The target is a bacterial archease, or possibly one domain of it, and the binder is a nanobody (VHH).

Target sequence: MGKYKILEHTADVGIEARGETLKEAFANTASGMLSIMIDPEKVGEKESYSLKVKGRDEKELLVAFLSELLYKYEVNDFLPKRVSISLLTDKELKAEVYGEKIDLKRHTIDTEIKAVTYHQLAIEKNKNWKIRVIFDI

Starting nanobody: QVQLQESGGGLVQAGGSLRLSCAASAALSSFEFIGWYRQAPGKERAAAAAAFSNGGIYAADSVKGRFTISRDNAKNTVYLQMNSLKPEDTAVYYCAAKPFGSRLVSYWGQGTQVTVSS

The predicted pose of the binder on its target:
């Protein structure tokens, strides 16, 4: 054993989401991301916005999708309660995002997510779709 | 306290371009994000574009493909390149930054006027 050891400093949390379709698995991944941040039963669907992202493959598309939700939360205080995906190809995703702005009287944020990561990112299909994603907190 | 100083606003014809600059008195790495909000006459202030410390970029739908945010970490400066400007882009543009650990945007510049004539 040497004179010192480099310690891991990254705090991470991950989710595994499933769906019968890839759209469903993507939407359930977004729901899982919200549940890390806040009790989803505390979030209403008072407002919505349209989301469009592109990627070179399904993994890049997933990261772009989740990152756009997170950036909109950070910049506009919008909590993404539910996502309705209208288009999902291997290069493009279009969706409507339903939710509401943070109201500190009603909303307690349990965890702030810093980033969506590629670490151990997986999109797999056996009978159903399974997505694994790890967030930096 | 951190100071944000905007420059580069002005009058431009529709279809033209402007580049806004925001010089920060602190390292850009100390912010979760730094970017630009704008307030058009009679409207609420709204986010236009932001650069995140992790390399992520936010742009409002109304400016995607036309506005590009970039940063120069050595100069502690953030730029907003505005192309294909439209009259509806007329607003006061504010540089704004959210430090790590804050739920709120805590630092605001004084604003720079951008006016797009038809």
């Amino acid at each position: 054993m040497g004179k010192y050891k480099i310690l891991e400093h990254t705090a991470d949390v991950g989710i595994e989401a499933r769906g019968e379709t890839l759209k469903e698995a993507f939407a359930n991944t977004a729901s899982g991301m919200l549940s890390i941040m806040i009790d989803p039963e505390k979030v209403g669907e008072k407002e919505s916005y349209s989301l469009k992202v592109k990627g070179r493959d399904e993994k890049e598309l997933l990261v772009a999708f989740l990152s756009e939700l997170l950036y909109k939360y950070e910049v506009n205080d919008f909590l993404p309660k539910r996502v309705s995906i209208s288009l999902l190809t291997d290069k493009e995703l279009k969706a409507e995002v339903y939710g509401e702005k943070i109201d500190l009287k009603r909303h307690t944020i349990d965890t702030e997510i810093k980033a969506v990561t590629y670490h151990q990112l997986a999109i797999e299909k056996n009978k159903n779709w399974k997505i694994r994603v790890i967030f930096d907190i | 306290q951190v100071q944000l100083q905007e420059s580069g606003g002005g009058l431009v014809q529709a279809g033209g371009s402007l580049r806004l600059s925001c010089a920060a008195s602190a390292a850009l790495s100390s912010f979760e994000f730094i970017g630009w909000y704008r307030q058009a006459p009679g409207k609420e202030r709204a986010a236009a574009a932001a650069a995140f410390s992790n390399g992520g970029i936010y742009a409002a739908d109304s400016v995607k493909g036309r506005f590009t945010i970039s940063r120069d970490n050595a100069k502690n400066t953030v730029y907003l390149q505005m192309n294909s400007l439209k009259p509806e882009d007329t607003a006061v543009y504010y540089c704004a930054a959210k430090p790590f650990g804050s739920r709120l945007v805590s630092y605001w510049g004084q604003g720079t006027q951008v006016t797009v004539s038809s």

Numbering runs sequentially along each chain, not by an antibody scheme. The site centers on the target's helical residues Y71, K72, E74, V75 and N76, with E68, D77 and the stretch from E112 to A115 nearby. All structures and binding effects here are computed, and none has been tested experimentally. Each mutant is compared with the reference, the best design so far, beginning with the starting nanobody.

## Mutant 1

Q: The binder's F33 in CDR1 packs against target E74 and V75, and its F52 in CDR2 against those and Y71. Does F33H/F52G improve, impair or maintain predicted binding?

A: It likely impairs binding greatly. No reliable pose emerges. Losing both phenyl rings probably strips away much of the nonpolar cover over V75, though neither edit can be blamed alone.

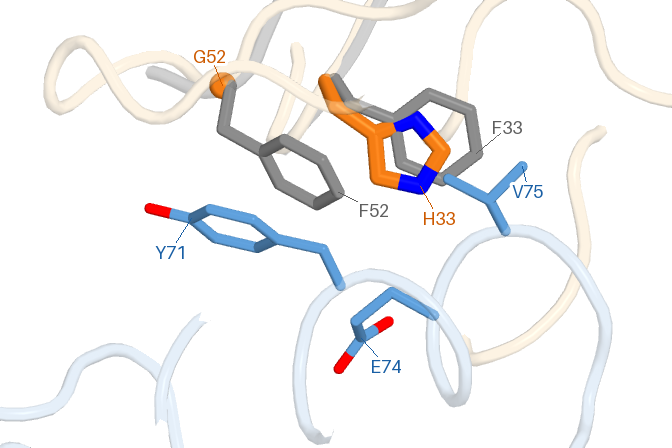
F33H/F52G laid onto the reference's pose near target Y71, E74 and V75, with old side chains gray, new ones orange and target residues blue. These views use one predicted model apiece and draw its polar contacts as dashes; only those that persist from model to model count as bonds in the text.

## Mutant 2

Q: The binder's E32 in CDR1 lies near the like-charged target E74. Its Y58 in CDR2 packs against target Y71, K72 and V75 and hydrogen-bonds to N76. Is E32R/Y58F predicted to be a better binder?

A: Yes, it is the better predicted binder and becomes the reference. R32 forms a salt bridge with E74, rests against it and target K114, and hydrogen-bonds to the K114 backbone. F58 keeps K72 and V75 but loses the other contacts. Relief of charge repulsion is a plausible cause, but the edits' contributions cannot be separated.

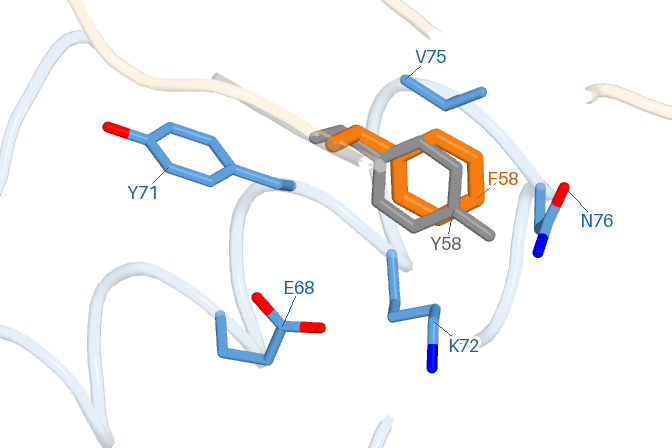
Y58F beside target E68, Y71, K72, V75 and N76.

## Mutant 3

Q: The binder's F33 lies against target E74 and V75. Will F33V let the modeled binder engage the target more strongly?

A: No, it is predicted to engage far less strongly. V33 only grazes V75. Binder F100 gains contact with target K114, but R32 loses its hold there and binder K98 loses its salt bridge to E74. Valine is nonpolar but probably too short to replace the ring.

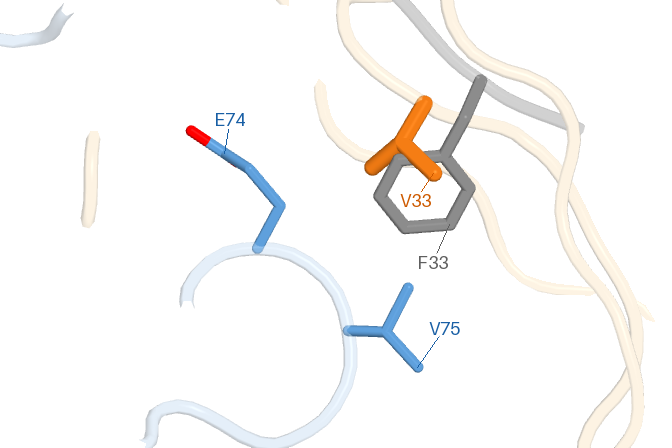
F33V with target E74 and V75.

## Mutant 4

Q: The binder's F52 covers target Y71, E74 and V75. Is there any predicted benefit from F52Y?

A: None, it is a major predicted liability. The complex cannot be modeled with confidence. The edit adds only a hydroxyl, which suggests that this spot has little room or tolerance for a polar group.

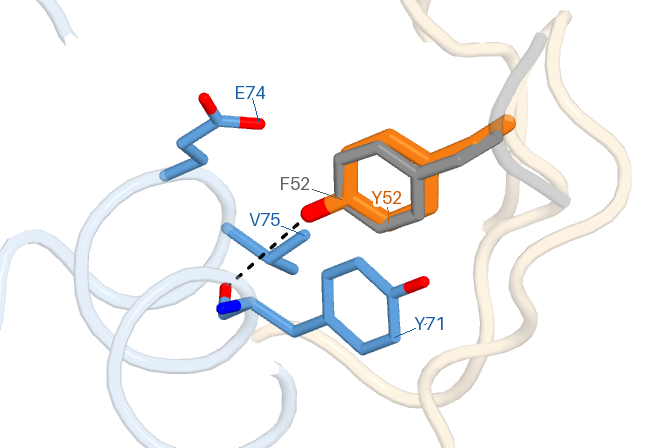
F52Y with target Y71, E74 and V75.

## Mutant 5

Q: The binder's F58 rests on target K72 and V75. Is F58Q predicted to be a poorer binder than the reference?

A: Yes, a far poorer one in the prediction, with no dependable pose. A flexible, polar glutamine probably cannot replace a flat ring against valine and the hydrocarbon stem of lysine.

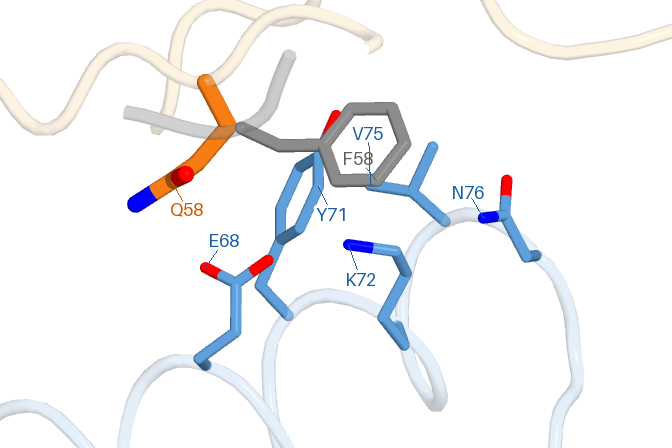
F58Q amid target E68, Y71, K72, V75 and N76.

## Mutant 6

Q: The binder's F52 contacts target Y71, E74 and V75, while its G101 in CDR3 just brushes E112. Is F52Y/G101F likely to gain or lose affinity?

A: It is likely to lose a great deal. Its placement on the target is uncertain. F52Y alone has the same result, so G101F offers no rescue and its own effect remains unknown.

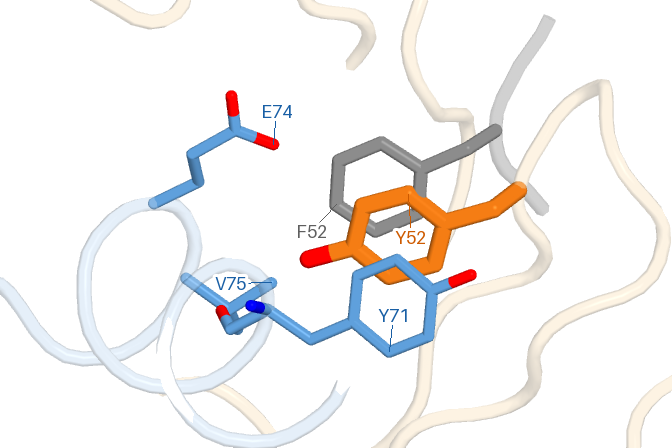
F52Y near target Y71, E74 and V75.

## Mutant 7

Q: The binder's I57 in CDR2 makes only slight contact with target Y71. Does I57D improve, impair or maintain predicted binding?

A: It likely improves binding, and the edit joins the reference. D57 is just as marginal to Y71, so the contacts do not explain the gain. Aspartate may simply suit a position facing solvent.

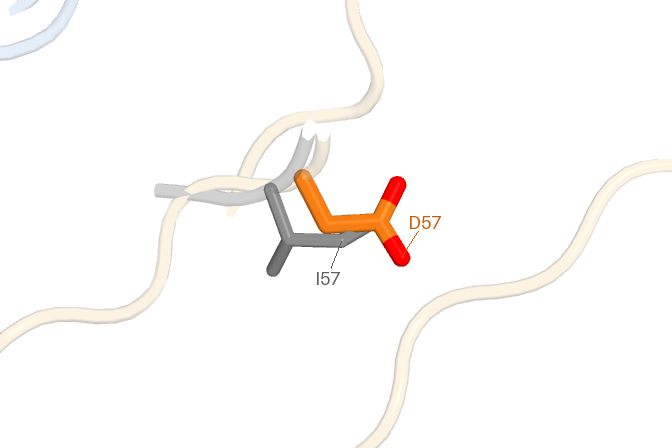
I57D, with no target residue close enough to be drawn.

## Mutant 8

Q: In the current reference, the binder's F58 packs against target Y71 as well as K72 and V75. Is F58L predicted to be a better binder?

A: No, it is a much poorer predicted binder. L58 touches the same residues, but binder A47 loses contact with V75 and R32 stops packing against target K114. A branched side chain may seat the nanobody differently from a flat ring, so nonpolar character alone seems insufficient.

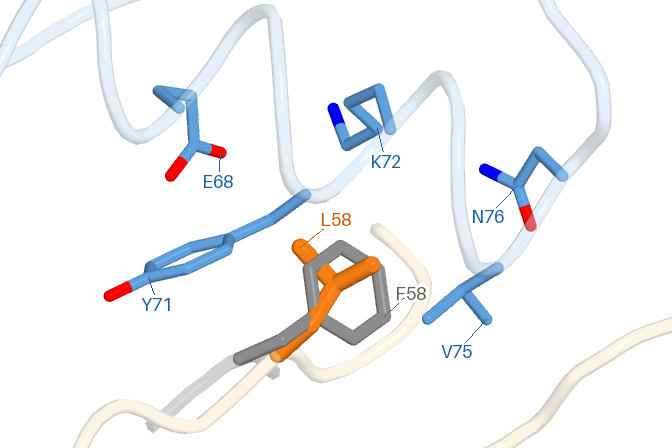
F58L beside target E68, Y71, K72, V75 and N76.

## Mutant 9

Q: The binder's F58 spans target Y71, K72 and V75. Will F58H let the modeled binder engage the target more strongly?

A: No, predicted engagement is far weaker. H58 retains only Y71. Binder Y37 gains packing against V75, while R32 loses its packing against target E74. Histidine's ring is flat, but probably too small and polar for this surface.

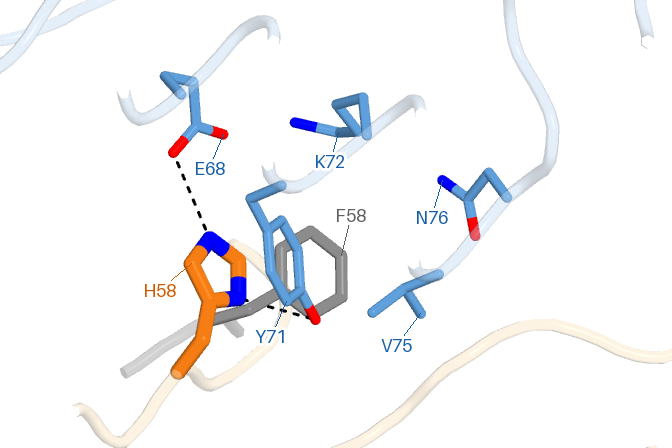
F58H with target E68, Y71, K72, V75 and N76.

## Mutant 10

Q: The binder's N54 in CDR2 lightly touches target Y71, K114 and A115. Is there any predicted benefit from N54S?

A: Yes, a predicted benefit, and the edit is carried forward. S54 makes the same faint contacts, and binder R32 gives up its packing and backbone hydrogen bond at K114. These changes do not account for the gain, though a smaller side chain might fit the rim more easily.

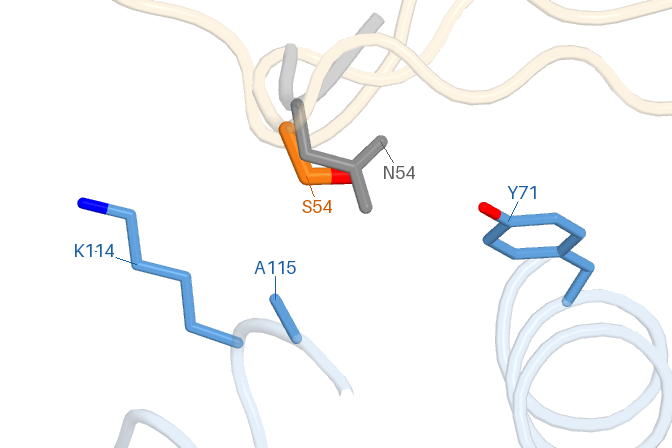
N54S near target Y71, K114 and A115.

## Mutant 11

Q: The binder's R32 now packs against target E74, forms a salt bridge with it and hydrogen-bonds to the I113 backbone. Is R32K predicted to be a poorer binder?

A: No, it is predicted to be about equivalent, and the reference keeps R32. K32 loses the I113 bond but retains the E74 contacts and adds a salt bridge to target E112. Binder K98 gains a hydrogen bond to the E74 backbone. Arginine's particular shape appears unnecessary.

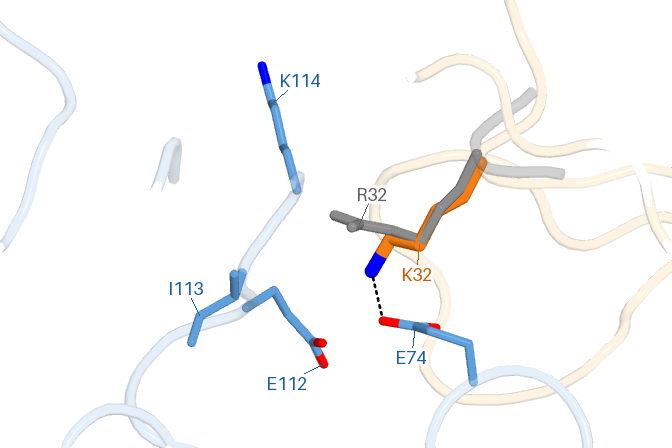
R32K with target E74, E112, I113 and K114.

## Mutant 12

Q: The binder's F52 sits against target Y71, E74 and V75. Is F52W likely to gain or lose affinity?

A: It is likely to lose affinity heavily. W52 keeps those contacts and adds a hydrogen bond to E74. However, E74 loses its salt bridge with binder K98 and its packing with R32. R32 returns to target K114, which binder F100 leaves. The larger ring probably disturbs its neighbors, consistent with the tight fit suggested by F52Y.

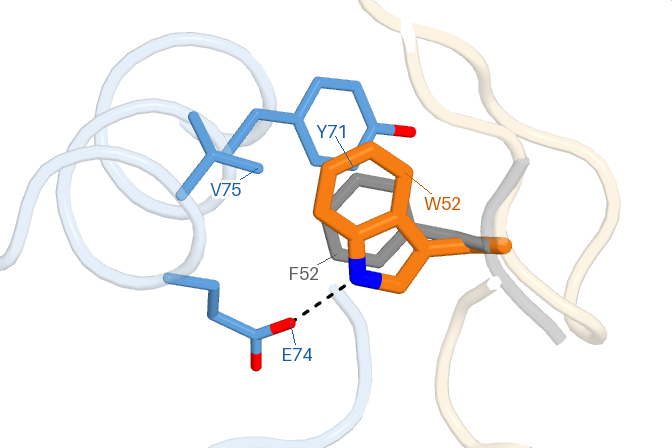
F52W against target Y71, E74 and V75.

## Mutant 13

Q: The binder's F33 rests against target E74 and V75. Does F33E improve, impair or maintain predicted binding?

A: It likely impairs binding severely. Modeling yields no trustworthy pose. Glutamate removes the ring and would put a negative charge beside acidic E74 and nonpolar V75, probably a mismatch with both.

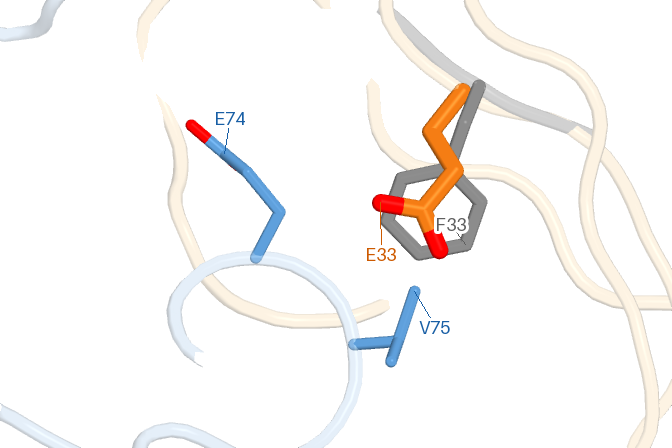
F33E laid onto the reference's pose near target E74 and V75.

## Mutant 14

Q: The binder's F33 contacts target E74 and V75. Is F33Y predicted to be a better binder?

A: No, it is a poorer predicted binder, though the drop is smaller than with valine or glutamate. Y33 preserves both contacts, and R32 regains target K114. But binder Y37 loses its hydrogen bond to the V75 backbone, and binder K64 approaches the like-charged target K72. Keeping the ring probably limits the damage, while the hydroxyl may shift the fit.

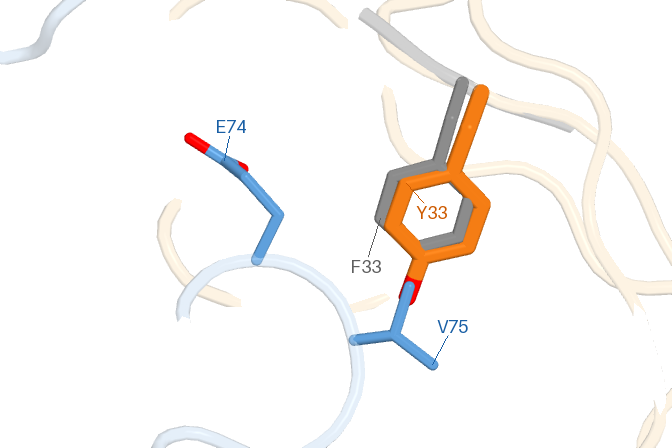
F33Y beside target E74 and V75.

## Mutant 15

Q: The binder's D57 skims target Y71, and the binder's L104 in CDR3 skims target D77. Will D57W/L104R let the modeled binder engage the target more strongly?

A: No, it is expected to engage far less strongly. W57 still hardly reaches Y71. Binder R104 brushes the target's own L104 and forms no salt bridge with D77, while R32 regains target K114. The contacts do not explain the loss, and neither edit can be singled out.

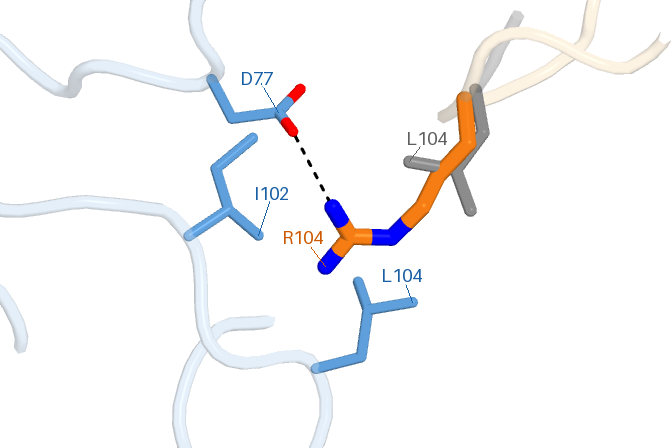
The binder's L104R near target D77, I102 and L104.

## Mutant 16

Q: The binder's R32 has packing and a salt bridge with target E74, plus a hydrogen bond to the I113 backbone. Is there any predicted benefit from R32N?

A: No predicted benefit and no real harm, so R32 stays. N32 makes just a hydrogen bond to E74, and binder R103 gains contact with target Y73. Since a neutral residue does about as well, avoiding repulsion here may matter more than forming a salt bridge.

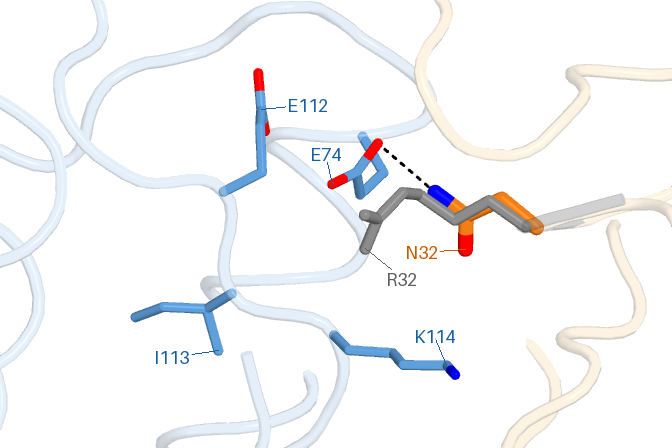
R32N with target E74, E112, I113 and K114.

## The resulting design

The best design is mutant 10, which carries E32R/N54S/I57D/Y58F. It has a confidently modeled interface and is predicted to bind far better than the starting nanobody.

Final sequence: QVQLQESGGGLVQAGGSLRLSCAASAALSSFRFIGWYRQAPGKERAAAAAAFSSGGDFAADSVKGRFTISRDNAKNTVYLQMNSLKPEDTAVYYCAAKPFGSRLVSYWGQGTQVTVSS

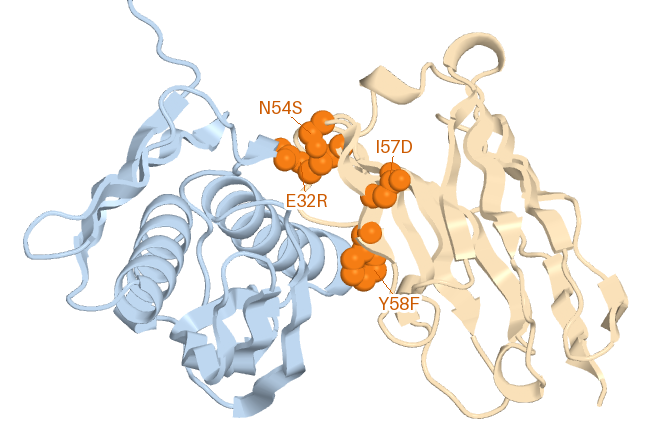
The whole final complex, with the target pale blue, the binder pale orange and side chains that differ from the start as orange spheres.

## What this target wants

The predictions favor phenylalanine at binder positions 33, 52 and 58, together covering target V75 and its neighbors Y71, K72 and E74. Every replacement tried for these phenylalanines lowers predicted binding, whether smaller, larger or more polar. Binder A47 and Y37 complete this core, meeting V75 through packing and a backbone hydrogen bond.

Around it, the modeled design pairs binder R32 and K98 with target E74, R103 with E112, and K64 with E68, while F100 rests on target K114. At position 32, arginine, lysine and asparagine fare about equally, and these are the only charge pairs probed by a direct substitution. At the rim, the predictions favor serine at 54 and aspartate at 57, for reasons the contacts leave open.

They argue against acidic side chains facing E74, against enlarging or trimming the core rings, and against accepting a new hydrogen bond at the expense of the surrounding fit.